The target was a DUF192 domain-containing protein from Candidatus Micrarchaeota, a member of a family named as a domain of unknown function; the chain studied may be only one domain of it. Its sequence was: MSFPAEFEIADTMLKRARGLMFRSKIEKPLLFILPSESRESSTIHSFFVAFPFDAVFLNSKGIVVDIRENIQPFTLRITPVKPAKYIIELRAGEVRRRKIRIGSKLLRKAYI

The binder was a nanobody (VHH), and residues in both chains were numbered sequentially from the first one shown. The starting sequence, which served as the first baseline, was: EVQLVESGGGLVQAGGSLRLSCVASGIISDDDDLAWYRQPPGNERDWVATIDDDGTVYADSVKGRFTVSRDNAKNTLYLQMNSLEPEDTATYYCWDHDRDIWGQGTLVTVSS

In silico complex, binder last:
């Protein structure tokens, strides 16, 4: 399965820091493009996010390496079990609905 | 409805080789995200490799020893396993991401 072509892209420091903050909902999936592939750089939090969401962590080959479903607002730190280059944030429940699993390839080409 | 059937499993000594097959009842193409997983006895299902039109990505534990290929004319996905180790003992499953279907699995036992 390839993901829909329509992502909101967070590929700068400001866009990544803003993320889902101060929104009432997710209109389309948010794709974070990280400056490096590490567990530390791919750690996320949900401060100032008013709704639960799903997060999917991908390595530089676009393969899912970790999944966190139904992240609640004000979760302090969410660190993937393996290094990630990309993070996709989705409406809560979308991971299950789309049947996303560890090993799924969600990005056909690197977003670099 | 598409079905997947794995075959080629069996008993092999450490250092040996096996080739597994996964035959699909429907047409598969280079665009399909197909994968191999394995479930060691008493453990969770682990990702092994994923193939699509961008190529193949392998889990670190099998890189350099396992090779995935496909024959679209035969609707068949292959897993060539070389330099087998006792830790490779598992039931091997084929998975089609887009359809979320699994085969019934084929048991591979690697003796020391």
């Amino acid at each position: 399965m390839s993901f829909p072509a329509e992502f909101e892209i967070a590929d700068t420091m400001l866009k990544r820091a803003r993320g889902l903050m101060f929104r009432s909902k997710i209109e389309k999936p948010l794709l974070f493009i990280l400056p490096s592939e590490s567990r530390e750089s791919s750690t996320i939090h949900s401060f100032f996010v008013a709704f639960p969401f799903d997060a999917v962590f991908l390595n530089s080959k676009g393969i899912v390496v970790d999944i966190r479903e139904n992240i609640q607002p004000f979760t302090l730190r969410i660190t993937p079990v393996k290094p990630a280059k990309y993070i996709i944030e989705l409406r809560a429940g979308e991971v299950r609905r789309r049947k996303i699993r560890i090993g799924s390839k969600l990005l056909r080409k690197a977003y670099i | 409805e598409v079905q997947l059937v794995e075959s080629g499993g069996g008993l092999v000594q450490a250092g040996g080789s096996l080739r597994l097959s996964c035959v699909a009842s429907g047409i598969i193409s280079d665009d399909d995200d197909l994968a191999w997983y394995r479930q060691p006895p008493g453990n969770e299902r682990d990702w092994v490799a994923t193939i699509d039109d961008d190529g193949t990505v392998y889990a670190d534990s099998v890189k350099g020893r396992f090779t995935v290929s496909r024959d679209n004319a035969k609707n068949t996905l292959y897993l060539q396993m070389n330099s087998l180790e006792p830790e490779d003992t598992a039931t091997y499953y084929c998975w089609d991401h887009d359809r979320d279907i699994w085969g019934q699995g084929t048991l591979v036992t690697v003796s020391s």

The site on the target ran along the C-terminal stretch from Lys99 to Ala110, joined by Met1 and Ser2 at the N-terminus and by Asn59, Lys61, Ile63 and Lys82. Much of this surface was basic, and Ile63 and Gly103 offered a less polar patch. All structures and all binding outcomes described here were computed by models; none was measured in a laboratory.

Round 1 introduced p.Asp52Ile in CDR2 of the nanobody. In the baseline, Asp52 lay against the target's Lys105 and formed a salt bridge with it. Swapping in p.Asp52Ile was predicted to leave the nanobody a weaker binder of the target, so the baseline stood. The variant's pose was too uncertain to read new contacts. A likely reason is that isoleucine carries no charge to pair with the lysine.

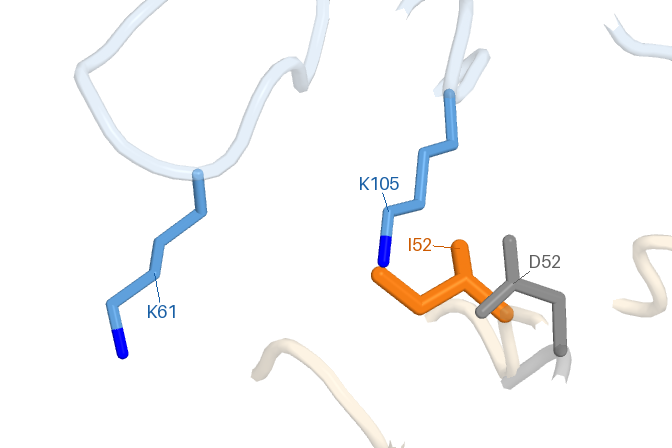
Close-up of p.Asp52Ile laid onto the earlier design's pose, with the old side chain in gray, the new one in orange, and target residues Lys61 and Lys105 in blue. Here and below, any dashes link polar atoms that lie close in one sampled model; the text follows the consensus of the predictions, so the two can differ.

Round 2 introduced p.Asp100Thr in CDR3. Asp100 had rested on the target's Lys99 and formed salt bridges with Lys99 and Arg101. The mutation was evaluated computationally for its effect on binding, and the predicted call was unfavorable; the baseline was kept. No reliable placement emerged for Thr100. Threonine is polar but uncharged, so the loss of both ion pairs probably mattered.

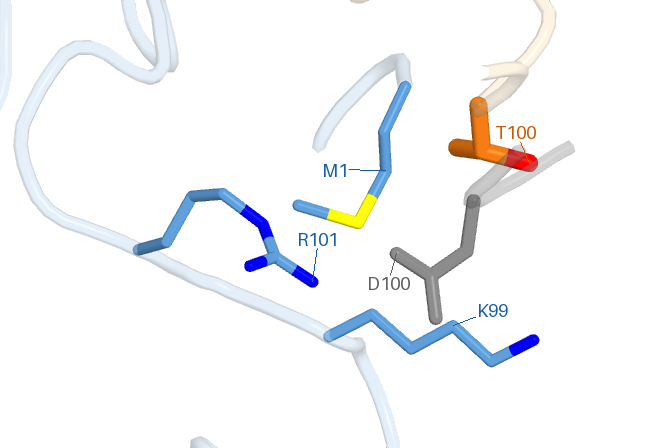
Close-up of p.Asp100Thr with target residues Met1, Lys99 and Arg101.

Round 3 introduced p.His97Leu, also in CDR3. His97 had touched the target's Met1 and Ser104, and its side chain hydrogen-bonded to the backbone of Met1. The variant's engagement with the target was predicted to fade, and the baseline did not change. The model gave no trustworthy position for Leu97. Leucine's side chain cannot hydrogen-bond, which may explain the result.

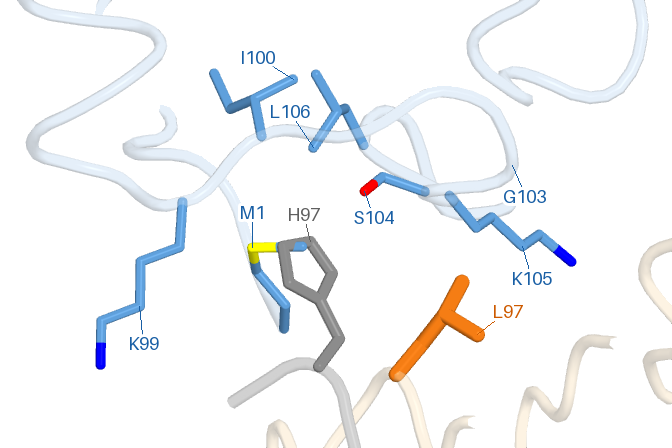
Close-up of p.His97Leu with target residues Met1, Lys99, Ile100, Gly103, Ser104, Lys105 and Leu106.

Round 4 introduced p.Asp54Trp in CDR2. Asp54 had formed a salt bridge with the target's Lys105. With tryptophan in its place, the nanobody was predicted to be a weaker binder of the target, and the mutation was dropped. Its pose could not be modelled with confidence. Tryptophan is both uncharged and much larger than aspartate, so this variant alone could not separate the two effects.

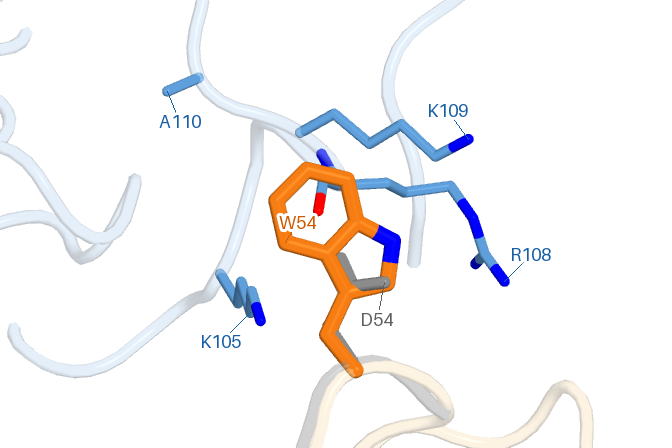
Close-up of p.Asp54Trp laid onto the earlier design's pose, with target residues Lys105, Arg108, Lys109 and Ala110.

Round 5 returned to the same position with p.Asp54Gln, again replacing the partner of the target's Lys105. The mutation was assessed for its effect on binding, and the predicted call was unfavorable; the baseline remained as it was. Here too the contacts of the new residue could not be read reliably. Glutamine is polar and far smaller than tryptophan, but it is also neutral, which points to the missing negative charge as the likely problem.

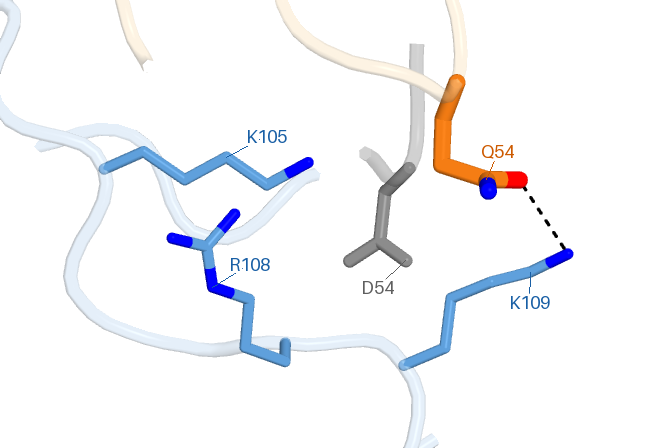
Close-up of p.Asp54Gln with target residues Lys105, Arg108 and Lys109.

Round 6 introduced p.Asp52Trp, at the CDR2 position whose aspartate rested on the target's Lys105 and paired with its charge. The variant's engagement with the target was predicted to fade, so Asp52 was retained. The predicted pose was again too uncertain to interpret. As with isoleucine here, the substitution removed the charge facing Lys105, a plausible cause of the loss.

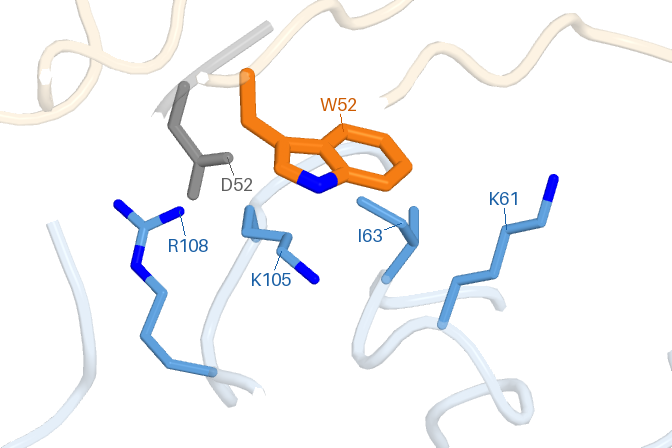
Close-up of p.Asp52Trp with target residues Lys61, Ile63, Lys105 and Arg108.

Round 7 introduced p.Asp54Glu, at the position where aspartate formed a salt bridge with the target's Lys105. Swapping in glutamate was predicted to leave the nanobody a stronger binder of the target, and this variant became the new baseline. Glu54 kept the salt bridge, lay against Arg108 and Lys109, and hydrogen-bonded through its side chain to the backbone of Lys109. Elsewhere, His97 lost its contact with Ser104. Glutamate has the same charge as aspartate on a longer side chain, which probably allowed the added contacts.

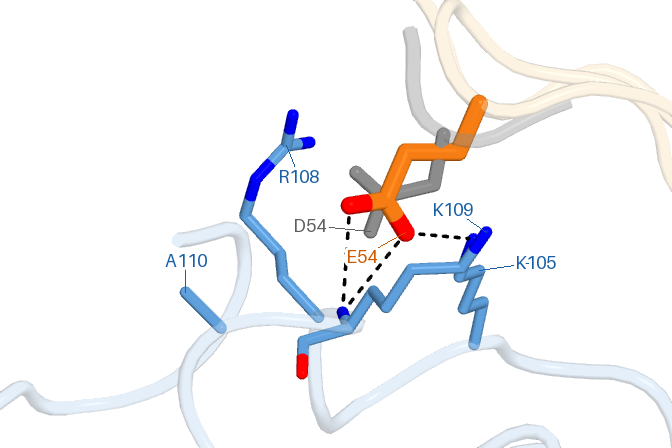
Close-up of p.Asp54Glu with target residues Lys105, Arg108, Lys109 and Ala110.

Round 8 introduced p.Thr50His in CDR2 of the Glu54 baseline. Thr50 had nestled against the target's Ile63, and its side chain hydrogen-bonded to the backbone of Gly103. The mutation was evaluated for its effect on binding, and the predicted call was strongly unfavorable; the baseline kept Thr50. No dependable pose was obtained for His50. Histidine is considerably bulkier than threonine and may not have fitted this part of the interface.

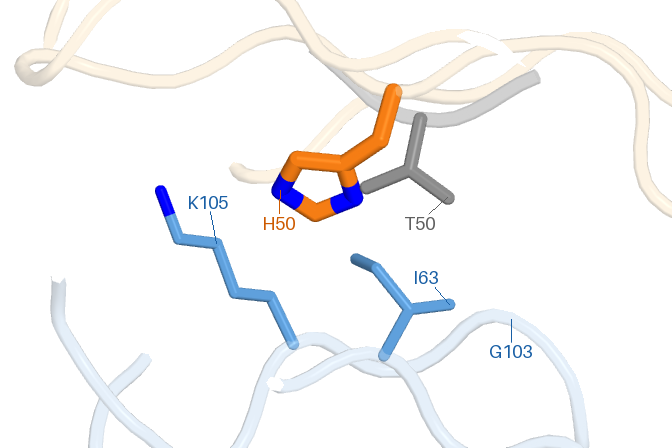
Close-up of p.Thr50His with target residues Ile63, Gly103 and Lys105.

Round 9 introduced p.His97Gln in CDR3. In the Glu54 baseline, His97 made only loose contact with the target's Arg98, Lys99, Ser104 and Leu106. The variant's engagement with the target was predicted to intensify, and Gln97 joined Glu54 in the baseline. The new side chain rested on Ser104 and Lys105 and hydrogen-bonded to the backbone of Lys105. Asp33 gained contact with Lys105 and a salt bridge with Arg108, and Tyr37 now touched Arg101, while Glu54 lost its contact with Arg108. Glutamine's flexible, polar side chain probably suited the exposed backbone.

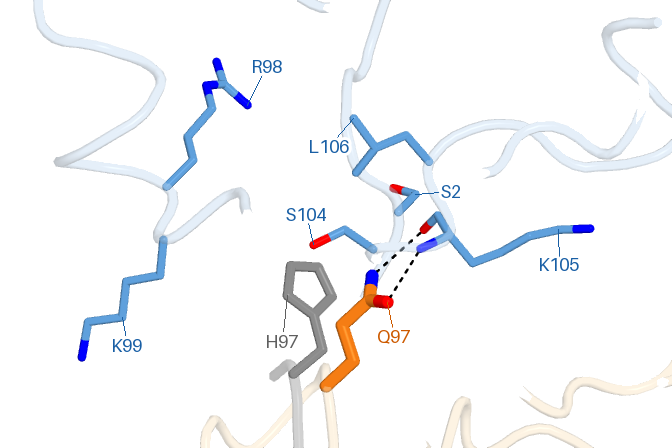
Close-up of p.His97Gln with target residues Ser2, Arg98, Lys99, Ser104, Lys105 and Leu106.

Round 10 introduced p.Asp52Leu into this baseline, where Asp52 still rested on the target's Lys105 and formed a salt bridge with it. Swapping in leucine was predicted to leave the nanobody a weaker binder of the target, and it was not carried forward. Leu52 lay against Ile63 and Lys105, but Glu54 lost both its salt bridge with Lys105 and its hydrogen bond to the backbone of Lys109, and Asp98 came away from Met1. The greasy contact with Ile63 apparently did not make up for the lost charge.

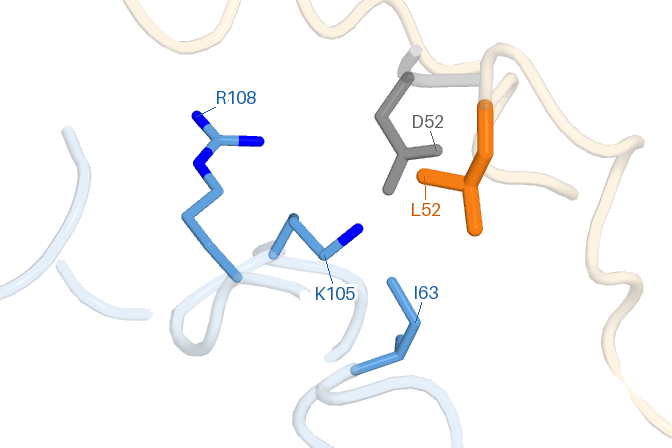
Close-up of p.Asp52Leu with target residues Ile63, Lys105 and Arg108.

Round 11 introduced p.Gln97Leu, replacing the side chain that touched the target's Ser104 and Lys105 and hydrogen-bonded to the backbone of Lys105. The mutation was evaluated for its effect on binding, and the predicted call was strongly unfavorable; Gln97 stayed. Leu97 had no confidently modelled position. Leucine is similar in size to glutamine but nonpolar, so the lost hydrogen bond is a reasonable explanation, in line with the earlier leucine variant here.

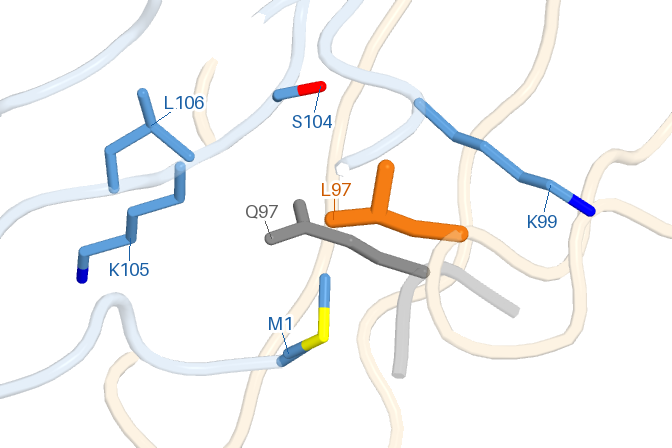
Close-up of p.Gln97Leu with target residues Met1, Lys99, Ser104, Lys105 and Leu106.

Round 12 introduced p.Thr50Tyr, at the CDR2 position where threonine met the target's Ile63 and hydrogen-bonded to the backbone of Gly103. The variant's engagement with the target was predicted to fade sharply, and the baseline was unchanged. Tyr50 still touched Ile63 and added Lys105, but the hydrogen bond to Gly103 was gone. Asp33 lost contact with Lys105, Tyr37 with Arg101 and Trp47 with Ile102, though Glu54 regained Arg108. Tyrosine, like histidine, is much larger than threonine, and its bulk probably disturbed the neighboring contacts.

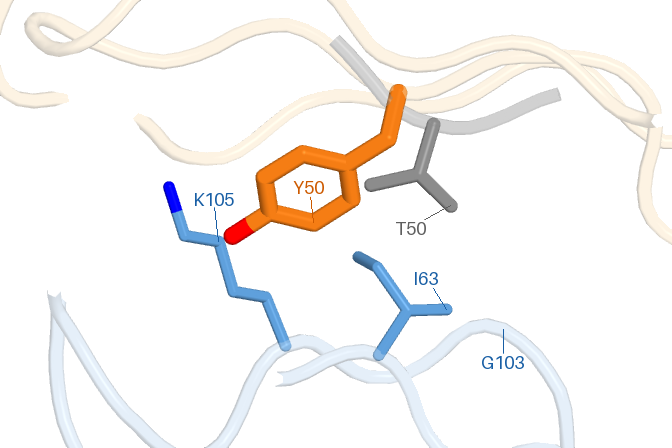
Close-up of p.Thr50Tyr with target residues Ile63, Gly103 and Lys105.

Round 13 introduced p.Asp33Ile in CDR1. Asp33 had rested on the target's Lys105 and formed a salt bridge with Arg108. Swapping in isoleucine was predicted to leave the nanobody a stronger binder of the target, and the baseline now carried Ile33, Glu54 and Gln97. Ile33 kept the contact with Lys105, and Glu54 again reached Arg108. Isoleucine can lie against the hydrocarbon part of a lysine side chain, but the contacts only partly explain a gain that came with the loss of a salt bridge.

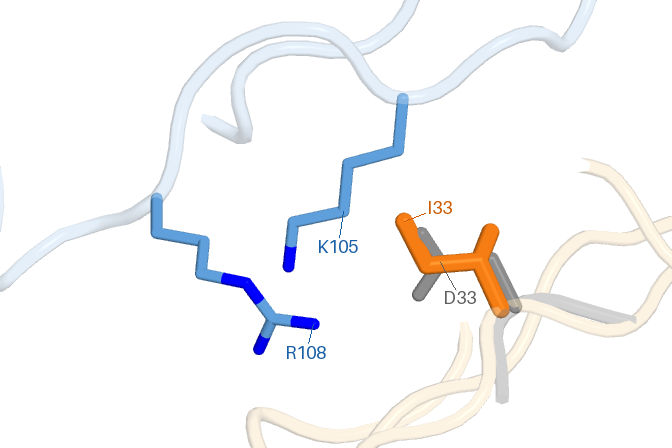
Close-up of p.Asp33Ile with target residues Lys105 and Arg108.

Round 14 introduced p.Asp52Gly. In the current baseline, Asp52 rested on the target's Lys105 and formed salt bridges with both Lys105 and Arg108. The mutation was evaluated for its effect on binding, and the predicted call was unfavorable, so Asp52 was kept. Gly52 made no lasting contact with the target. Glycine has no side chain with which to replace either the contact or the charge.

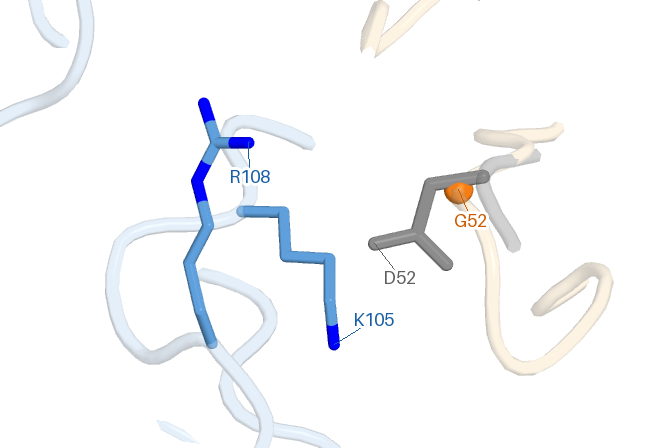
Close-up of p.Asp52Gly with target residues Lys105 and Arg108.

Round 15 introduced p.Asp100Glu in CDR3, where aspartate rested on the target's Lys99 and formed a salt bridge with it. The variant's engagement with the target was predicted to remain about steady, and the baseline kept Asp100. Glu100 still touched Lys99, but its salt bridge shifted to Arg101. Both residues are acidic, and either basic partner can probably satisfy that charge.

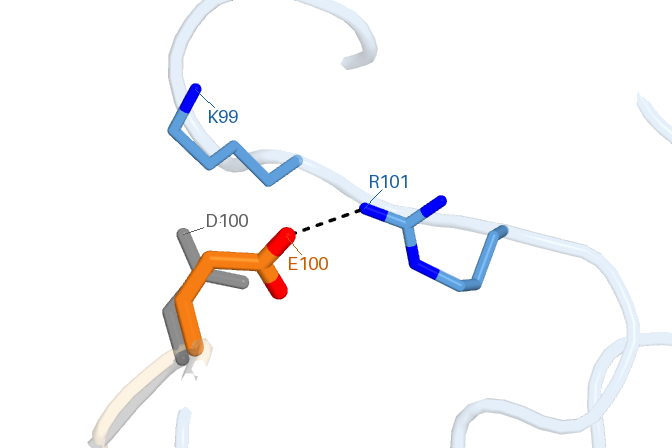
Close-up of p.Asp100Glu with target residues Lys99 and Arg101.

Round 16 introduced p.Asp52Gln, replacing the aspartate that rested on the target's Lys105 and paired with Lys105 and Arg108. Swapping in glutamine was predicted to leave the nanobody a weaker binder of the target, and the baseline stood. Gln52 still touched Lys105 but formed no salt bridge. Asp53 lost its salt bridge with Arg108, and Glu54 lost its salt bridge with Lys105 and its contact with Arg108. Ile33 gained contact with Arg108, and Asp98 a salt bridge with it. Polarity without charge again seemed insufficient here.

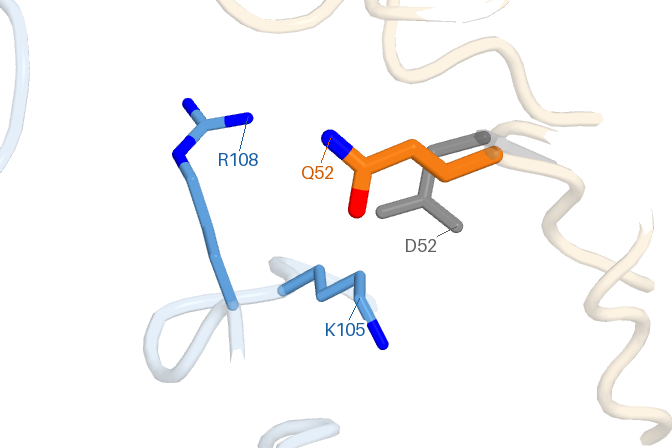
Close-up of p.Asp52Gln with target residues Lys105 and Arg108.

The best design overall carried p.Asp33Ile + p.Asp54Glu + p.His97Gln, and its sequence was: EVQLVESGGGLVQAGGSLRLSCVASGIISDDDILAWYRQPPGNERDWVATIDDEGTVYADSVKGRFTVSRDNAKNTLYLQMNSLEPEDTATYYCWDQDRDIWGQGTLVTVSS

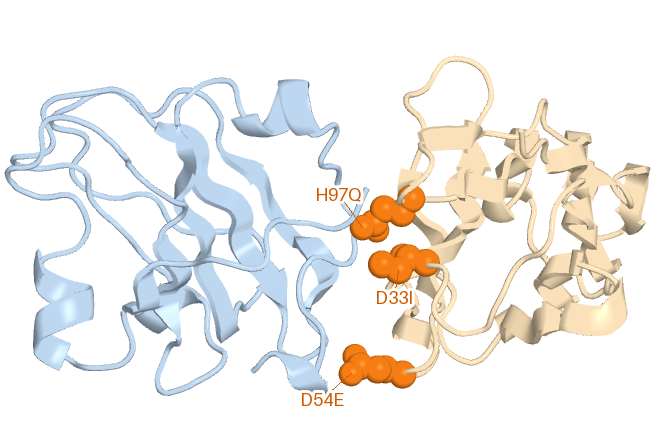
The whole final complex, with the target in pale blue, the nanobody in pale orange, and the side chains that differ from the start as orange spheres.

This design was predicted to bind far more strongly than the starting one, although its modelled interface was only moderately confident.

Taken together, the predictions favored a binder that met the target's basic C-terminal stretch with well-placed negative charge. At position 52, aspartate was preferred over every replacement tried, whether greasy, bulky, polar or absent, and all of those lacked its charge. Position 54 also favored an acid, with glutamate predicted better than aspartate, and neutral glutamine and tryptophan worse. Position 100 accepted either acid, but not threonine.

More acid was not always better, however: at position 33, isoleucine was predicted to improve on aspartate, a result resting on one variant and only partly explained. Position 97 favored glutamine, which could hydrogen-bond to the target's backbone, and leucine was predicted worse in both backgrounds tested. Position 50 favored compact threonine beside Ile63 and Gly103, and the larger histidine and tyrosine were both predicted to be much worse.

Trp47 and Val57 near Ile63, Trp95 and Trp102 against Arg101, and Asp53 paired with Arg108 also contributed modelled contacts, but none was mutated, so their importance remains an inference. For this site, the predictions advise against neutral residues at 52, 54 and 100, bulky ones at 50, and leucine at 97.